Target, a bacterial nucleotidyltransferase family protein: MDSALDVTLALAATFERLDVPYLVGGSLASSLYGEPRSTQDVDFVAFLEPDHVAPLVASIEKDFYVDLDRVRRAVARKASFNALHLKTMFKADVFVPERTPSSLREMSRRRRVELAPDKAIWVASAEDVVLQKLVWYRKGNEVSDRQWRDVLSVLEVGGAKLDDEYLDESASELGVADLLERARRRTD

Starting minibinder: MRMTPREQLEELKRRLKSREPIDEDTAVDELAYVLARLLRAGDVDEDAVRDALYDLRDDSPYPFSPSTIEESIAVGREILRRIDRRARR

Backbone model:
Amino acid sequence: MDSALDVTLALAATFERLDVPYLVGGSLASSLYGEPRSTQDVDFVAFLEPDHVAPLVASIEKDFYVDLDRVRRAVARKASFNALHLKTMFKADVFVPERTPSSLREMSRRRRVELAPDKAIWVASAEDVVLQKLVWYRKGNEVSDRQWRDVLSVLEVGGAKLDDEYLDESASELGVADLLERARRRTD
Amino acid sequence: MRMTPREQLEELKRRLKSREPIDEDTAVDELAYVLARLLRAGDVDEDAVRDALYDLRDDSPYPFSPSTIEESIAVGREILRRIDRRARR
Repeated sequence: MDSALDVTLALAATFERLDVPYLVGGSLASSLYGEPRSTQDVDFVAFLEPDHVAPLVASIEKDFYVDLDRVRRAVARKASFNALHLKTMFKADVFVPERTPSSLREMSRRRRVELAPDKAIWVASAEDVVLQKLVWYRKGNEVSDRQWRDVLSVLEVGGAKLDDEYLDESASELGVADLLERARRRTD
Repeated sequence: MRMTPREQLEELKRRLKSREPIDEDTAVDELAYVLARLLRAGDVDEDAVRDALYDLRDDSPYPFSPSTIEESIAVGREILRRIDRRARR
């Protein structure tokens, strides 16, 4: 089992034990729906609350570098924090969103994916992976070939199975409808 | 597929030269992670990284303050110390 999966399983198990709703997004999620590729980090979205901070840090600090005060601030501010797996140097990025109609919808659309026998995690929907990657592509000044290829891969593999209405509506809300249209036009 | 530590440093330098601000906690975490990887690999020494970050600070709107740079280096060293202790088990 590679480093990305080991770290992902460890954090997912911790969130589940603490009854924290979460999902895995980013490059690991896009590899599940499109062309597999290796990645240096894993991205979590988690509905963490202040009373989760101490037990979360206590649960993982033996195996991860994580700063209690930074986690506390990230949770209070609805921001993000990192946990660095000491054995592998693999980085987990944890985003703590505000509970909005959009973030609740993303969480409700999460899918259960089995990574190994009796080891399953929650993963963003294929549509939400595309949308997240498009937002990140825009924020990175639209130069990341890897983010773009991930989007194209998920669109290609998903094909007609993707919910186009949801994609169109959500891309408009997020300000990336132009990027979604551009990604779809690569079809020649 | 994986960016090398040097490629990560160059990407971070590019982000930090942009006009998009990033908050101090994020900057410290990102710099410390890259520093720990570079120092562990032995590709660069800490003084060279410090010098490079100080050279960039006039071009960055935030968070390249001297305190942010020094905190990032201190956190990177702590990460390495934690790794060394774990390896002795």

Nothing was measured; all structures and effects on binding were predicted by a model.

## Trial 1: E30A

The E30A variant was predicted to bind less avidly than its parent, the starting design. In the binder's helix 2, E30 had formed a salt bridge with target K91, which alanine cannot make. The variant could not be placed on the target with confidence, so the value of that charge pair remained an inference. The swap was dropped.

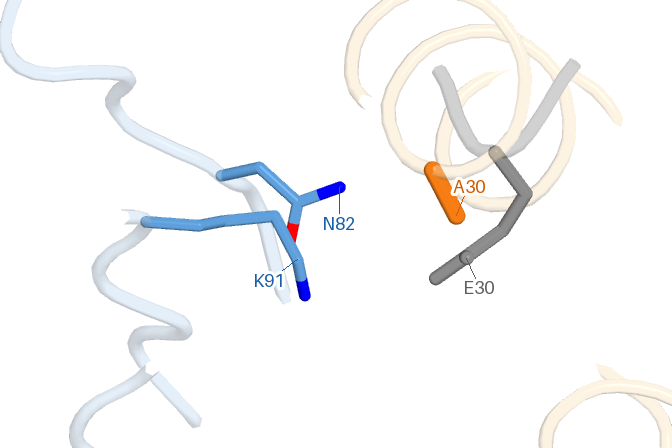
E30A near target N82 and K91, with the old side chain gray, the new one orange and target residues blue. Throughout, dashed lines are the polar contacts of just the one model drawn; the description keeps to bonds found in a majority of the models.

## Trial 2: T26S and D29E

The predicted outcome of T26S with D29E, both in helix 2, was improved engagement. T26 had had no stable contact, and serine only grazed target S80. The longer E29 gave up aspartate's salt bridge with target R70 but packed against that residue and hydrogen-bonded to the backbone of target N82. Extra reach may have helped, though neither swap was tested alone. Both entered the parent.

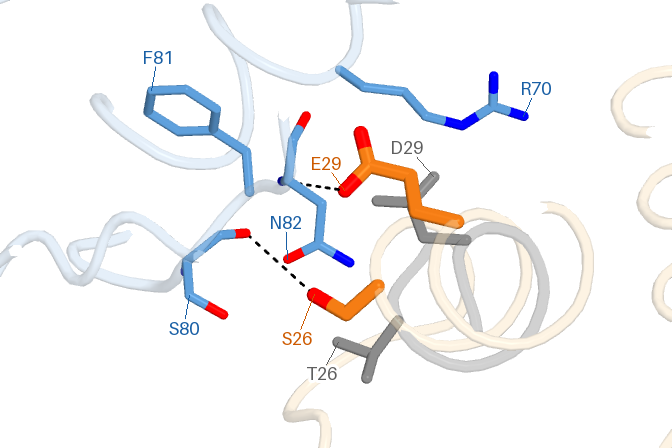
T26S and D29E beside target R70, S80, F81 and N82.

## Trial 3: Y33F

Y33F left modelled binding essentially unaltered. This helix 2 ring lay against target Y65, N82, L84 and K91 with or without its hydroxyl, and only a hydrogen bond to the N82 backbone disappeared. Aromatic packing therefore seemed to matter more than the polar tip. The parent kept tyrosine.

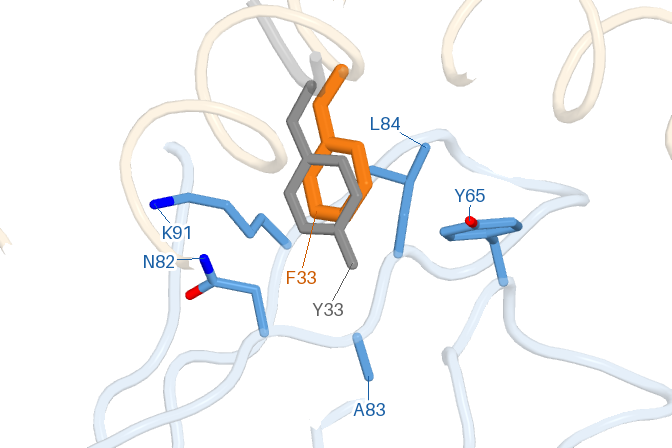
Y33F among target Y65, N82, L84 and K91.

## Trial 4: R14D and E20P

With R14D and E20P, expected binding rose greatly over the parent's. In helix 1, R14 had lacked a lasting contact, while aspartate brushed target R146, putting a complementary charge near it. In the following loop, E20 had touched target K139, whereas proline also packed against W136 and G140. Proline may have both stiffened the loop and offered the tryptophan a nonpolar surface. The two contributions could not be separated, and the pair was carried forward.

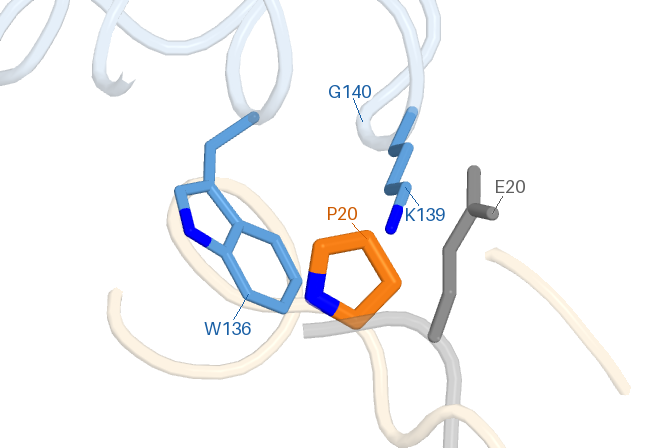
E20P beside target W136, K139 and G140.

## Trial 5: S18T

The S18T variant was modelled as binding less avidly than the parent. At the end of helix 1, threonine retained serine's packing and backbone hydrogen bond with target Q147 and added contact with S144. Elsewhere, binder R19 gained a salt bridge to target D93, and binder E78 left target Y65. These changes offered no clear explanation. Serine stayed.

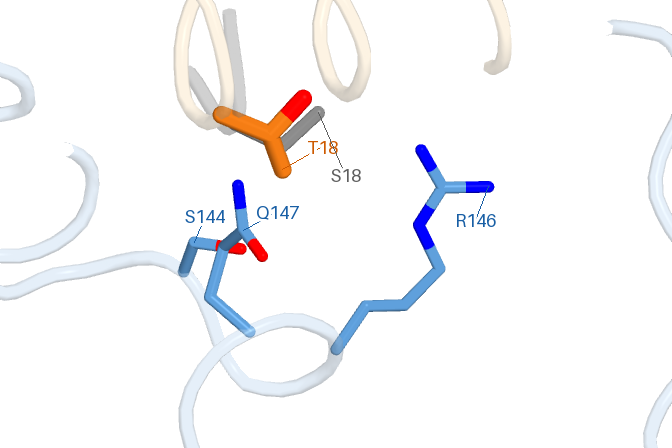
S18T near target S144, R146 and Q147.

## Trial 6: I22Q

The computed effect of I22Q on engagement was an improvement. In the loop before helix 2, isoleucine had packed against target A79 and W136, and glutamine kept only W136. Meanwhile, binder S26 gained a hydrogen bond to target S80. Removing the branched hydrophobic side chain may have let the neighboring helix settle into that bond. Q22 joined the parent.

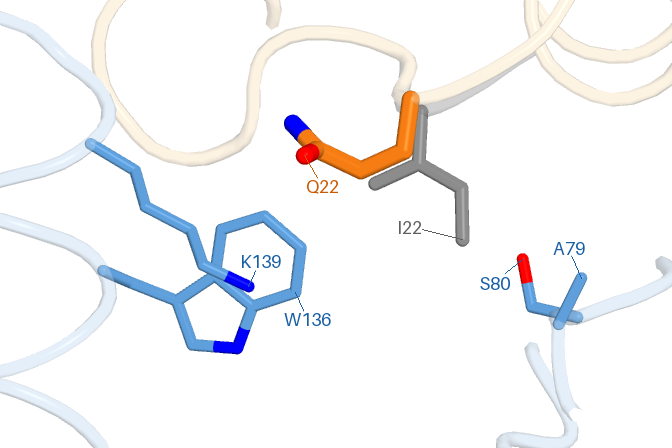
I22Q with target A79, S80, W136 and K139.

## Trial 7: R86V

R86V produced no appreciable change in predicted binding. In helix 4, arginine had made a salt bridge with target D63 and a hydrogen bond to the K62 backbone. Valine instead rested against target L86 and K87. Binder K17 also gained contact with target S144, while binder R37 lost its hydrogen bond to target Q40. Nonpolar packing apparently could stand in for the polar links here. The swap was not kept.

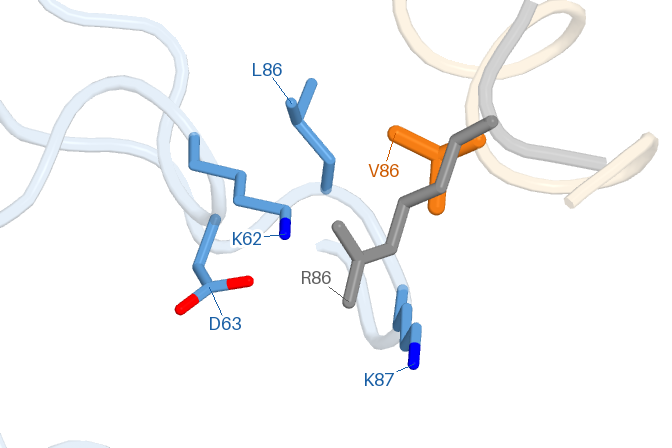
R86V near target K62, D63, L86 and K87.

## Trial 8: P21G and R86V

Once P21G accompanied R86V, binding was expected to fall below the parent's. Valine made the same exchange as before. Loop residue P21 had had no regular target contact, and glycine scarcely reached target A79, yet binder K17, R19 and P20 lost packing against target V143, F95 and G140, respectively. Since R86V alone had been neutral, the glycine was the likely cause, perhaps by loosening the loop. Both swaps were discarded.

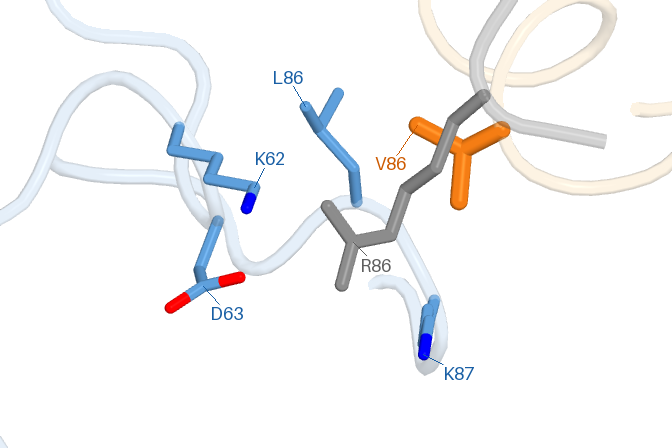
R86V in the P21G/R86V variant, with target K62, D63, L86 and K87.

## Trial 9: R19K

The R19K variant was predicted to bind about as well as the parent. In the loop after helix 1, arginine had paired with target D43 and packed against F95 and W136. Lysine lost F95, kept W136 and formed salt bridges with D41, D43 and D93. Either positive side chain seemed to suit this acidic patch, and the added charge pairs brought no net gain. Arginine was retained.

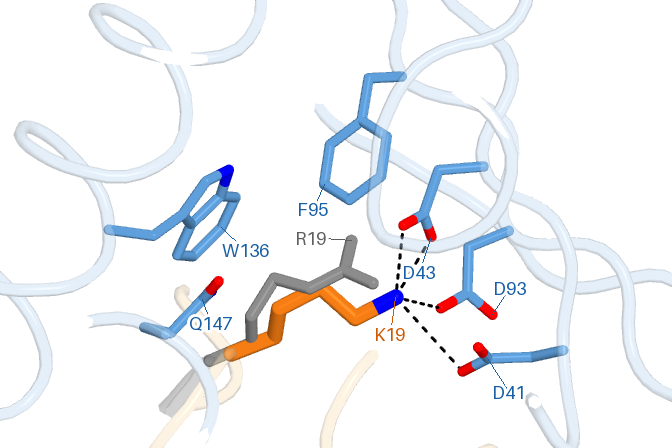
R19K among target D41, D43, D93, F95 and W136.

## Trial 10: D14E and R19E

The modelled result of D14E with R19E was a large loss of engagement. In the parent, binder D14 had by now formed a salt bridge with target R146, but glutamate found no consistent partner. E19 abandoned target D43, F95 and W136 for a hydrogen bond to Q147. Binder E11 also lost its salt bridge to target R146. Placing an acid near the target's aspartates was a plausible cause, although D14E may have contributed. Neither was kept.

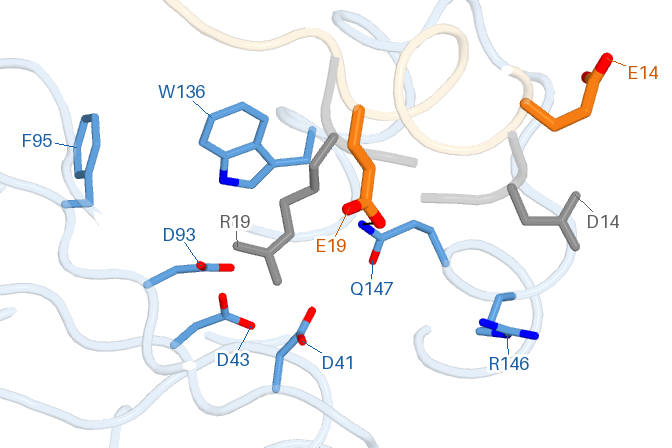
D14E and R19E with target D41, D43, D93, F95, W136, R146 and Q147.

## Trial 11: D25E

D25E produced much weaker computed binding. From helix 2, aspartate had formed salt bridges with R70, R73 and R77 on a target helix. Glutamate kept the R73 bridge but merely packed against R70, which now paired with binder E29. Binder P20 and Q22 left target W136, and binder S26 lost its bond to target S80. The charge was unchanged, suggesting that the shorter side chain fitted this arginine cluster better. D25 stayed.

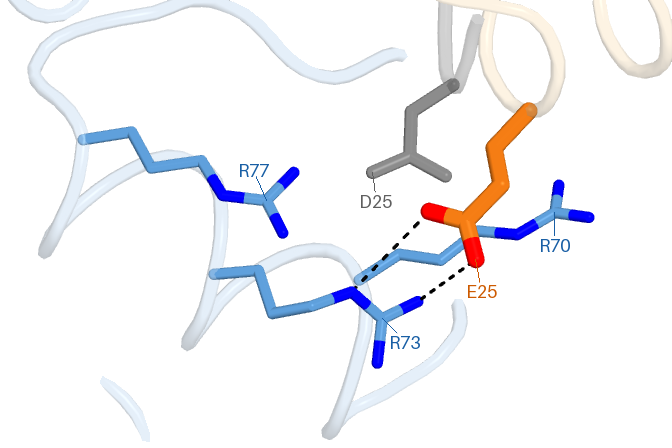
D25E facing target R70, R73 and R77.

## Trial 12: S18T and E78D

With S18T and E78D, binding was expected to decrease relative to the parent. T18 moved from target Q147 to W136 and G140, while binder K17, R19 and P20 lost packing against target V143, F95 and W136, respectively. In helix 4, D78 preserved contact with target Y65 and added a hydrogen bond to it. S18T had already been unfavorable in an earlier parent, and the effect of E78D remained unresolved. Both were dropped.

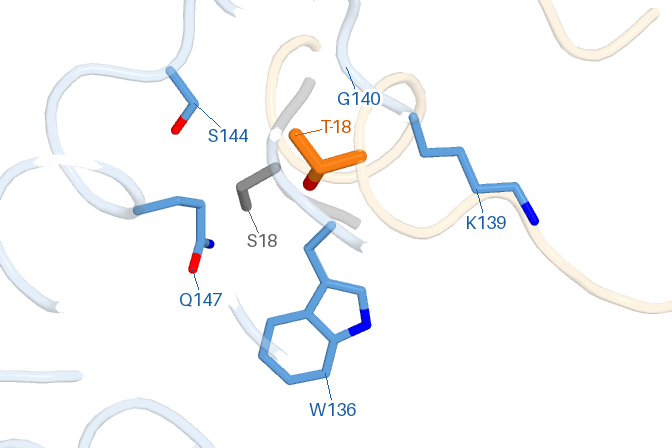
S18T in the S18T/E78D variant, near target W136, G140, S144 and Q147.

## Trial 13: V28I

The V28I variant was modelled as binding about as avidly as the parent. Both side chains packed from helix 2 against target R70, so the extra methylene seemed to be tolerated without finding a new partner. The parent was unchanged.

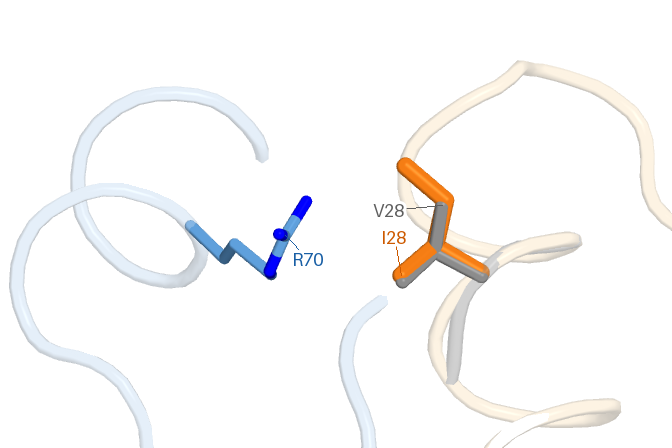
V28I beside target R70.

## Trial 14: K17I and E71W

The predicted outcome of K17I with E71W was a severe loss of engagement. In helix 1, isoleucine kept lysine's contact with target V143 and added G140. In helix 4, tryptophan forfeited E71's salt bridge with target R70 and found no stable replacement. Binder S18 also left target Q147, and binder E11 came close to the like-charged target D41. Either the lost charge pair or the rearrangement around helix 1 could have been responsible. Neither swap was adopted.

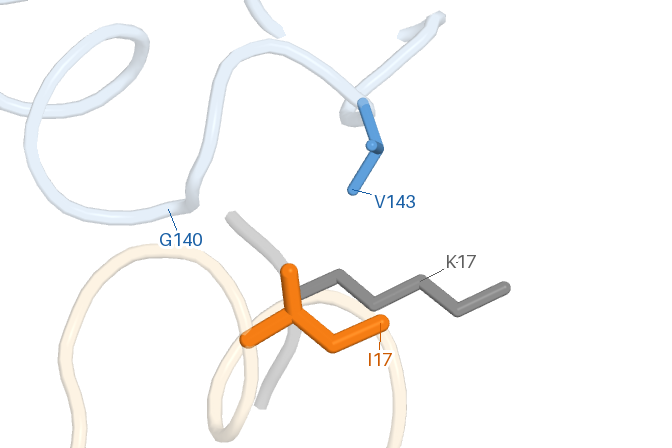
K17I beside target G140 and V143.

## Trial 15: S18T and P21G

Together, S18T and P21G produced far weaker modelled binding. T18 lost serine's hold on target Q147, and G21, like proline, had no persistent target contact. Binder K17, R19 and P20 shed the same packing as in trial 8, consistent with P21 supporting its neighbors by shaping the loop. The pair was rejected.

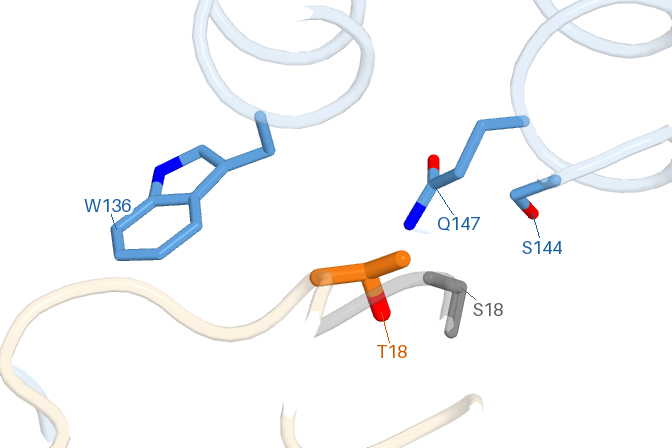
S18T in the S18T/P21G variant, with target W136, S144 and Q147.

## Trial 16: P21G and Y33F

With P21G and Y33F, expected binding declined from the parent's. In this parent, Y33 had packed against target L84 and K91 and hydrogen-bonded to the M89 backbone. Phenylalanine lost that bond but also reached Y65, N82 and A83. G21 again made no lasting contact, while binder K17 left target V143 and binder S18 left target Q147. Y33F had been neutral in an earlier parent, which pointed tentatively to the glycine. Neither was carried forward.

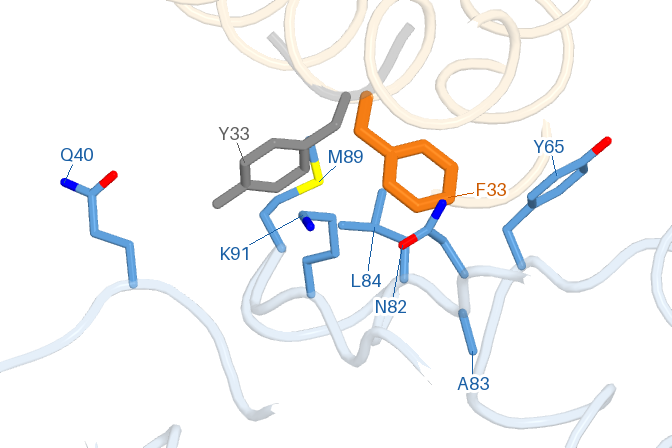
Y33F in the P21G/Y33F variant, among target Y65, N82, A83, L84, M89 and K91.

## Trial 17: S18T

Retested alone in the current parent, S18T was again predicted to bind less avidly. Threonine traded target Q147 for S144, binder K17 left target V143, and binder P20 left target W136 and K139. Its contacts had differed in every variant, so no particular lost bond explained them all. The added methyl may have disturbed how the end of helix 1 sat on the target. Serine remained.

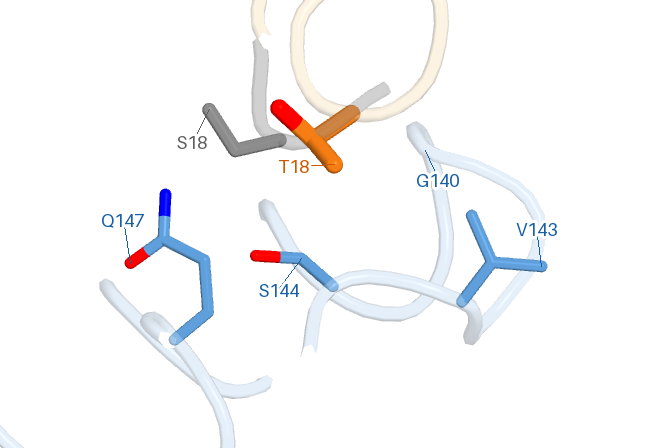
S18T near target G140, V143, S144 and Q147.

## Trial 18: D25E and E29A

The computed outcome of D25E with E29A was a loss of engagement. E25 formed salt bridges with target R70 and R73 but again missed R77. A29 only skimmed target N82, giving up glutamate's backbone hydrogen bond there and its packing against R70 and F81. The loss was milder than with D25E alone, possibly because removing E29 freed target R70 to pair with E25. Both swaps were dropped.

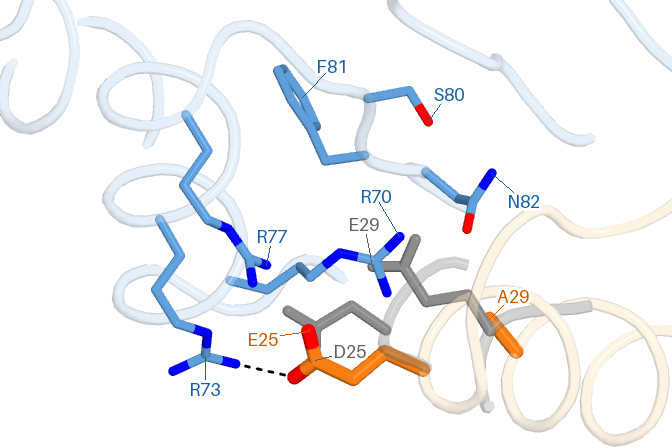
D25E and E29A with target R70, R73, R77, S80, F81 and N82.

## The best design

The best design came from trial 6 and carried R14D, E20P, I22Q, T26S and D29E. It was predicted to bind far better than the start, with a confidently modelled interface.

Final sequence: MRMTPREQLEELKDRLKSRPPQDEDSAVEELAYVLARLLRAGDVDEDAVRDALYDLRDDSPYPFSPSTIEESIAVGREILRRIDRRARR

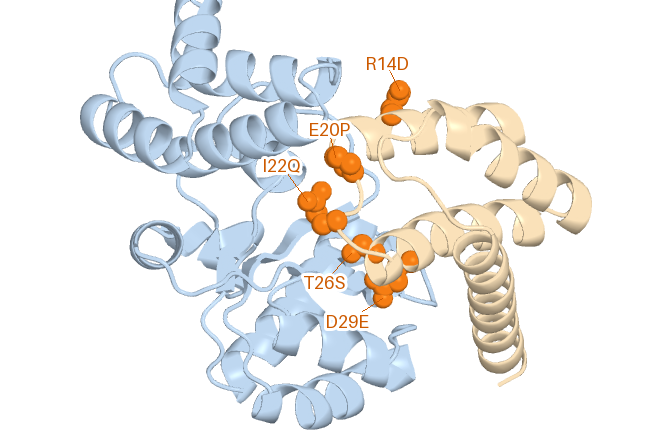
The whole final complex, with the target pale blue, the binder pale orange and side chains that differ from the start as orange spheres.

## What the predictions favor

The predictions favored acids facing the target's basic residues: binder D25 at R70, R73 and R77, binder E30 at K91, binder E71 at R70, and binder E11 and D14 at R146. Evidence was clearest at position 25, where even glutamate was a poor substitute. Position 19 suited arginine or lysine, facing the acidic patch around target D43.

Around target W136 and Q147, the preferred binder segment had a small serine at 18, prolines at 20 and 21, and glutamine at 22. In helix 2, S26 and E29, introduced together, hydrogen-bonded to the target's S80–N82 strand, and position 33 accepted tyrosine or phenylalanine against target L84 and K91. Binder V75, I79 and I83 covered the hydrophobic surface of target Y65, L84, L86 and M89, though they were never varied. Position 28 tolerated valine or isoleucine, and 86 arginine or valine.

The swaps to avoid, by these predictions, were S18T, D25E, E30A and very likely P21G, along with the pairs D14E/R19E and K17I/E71W.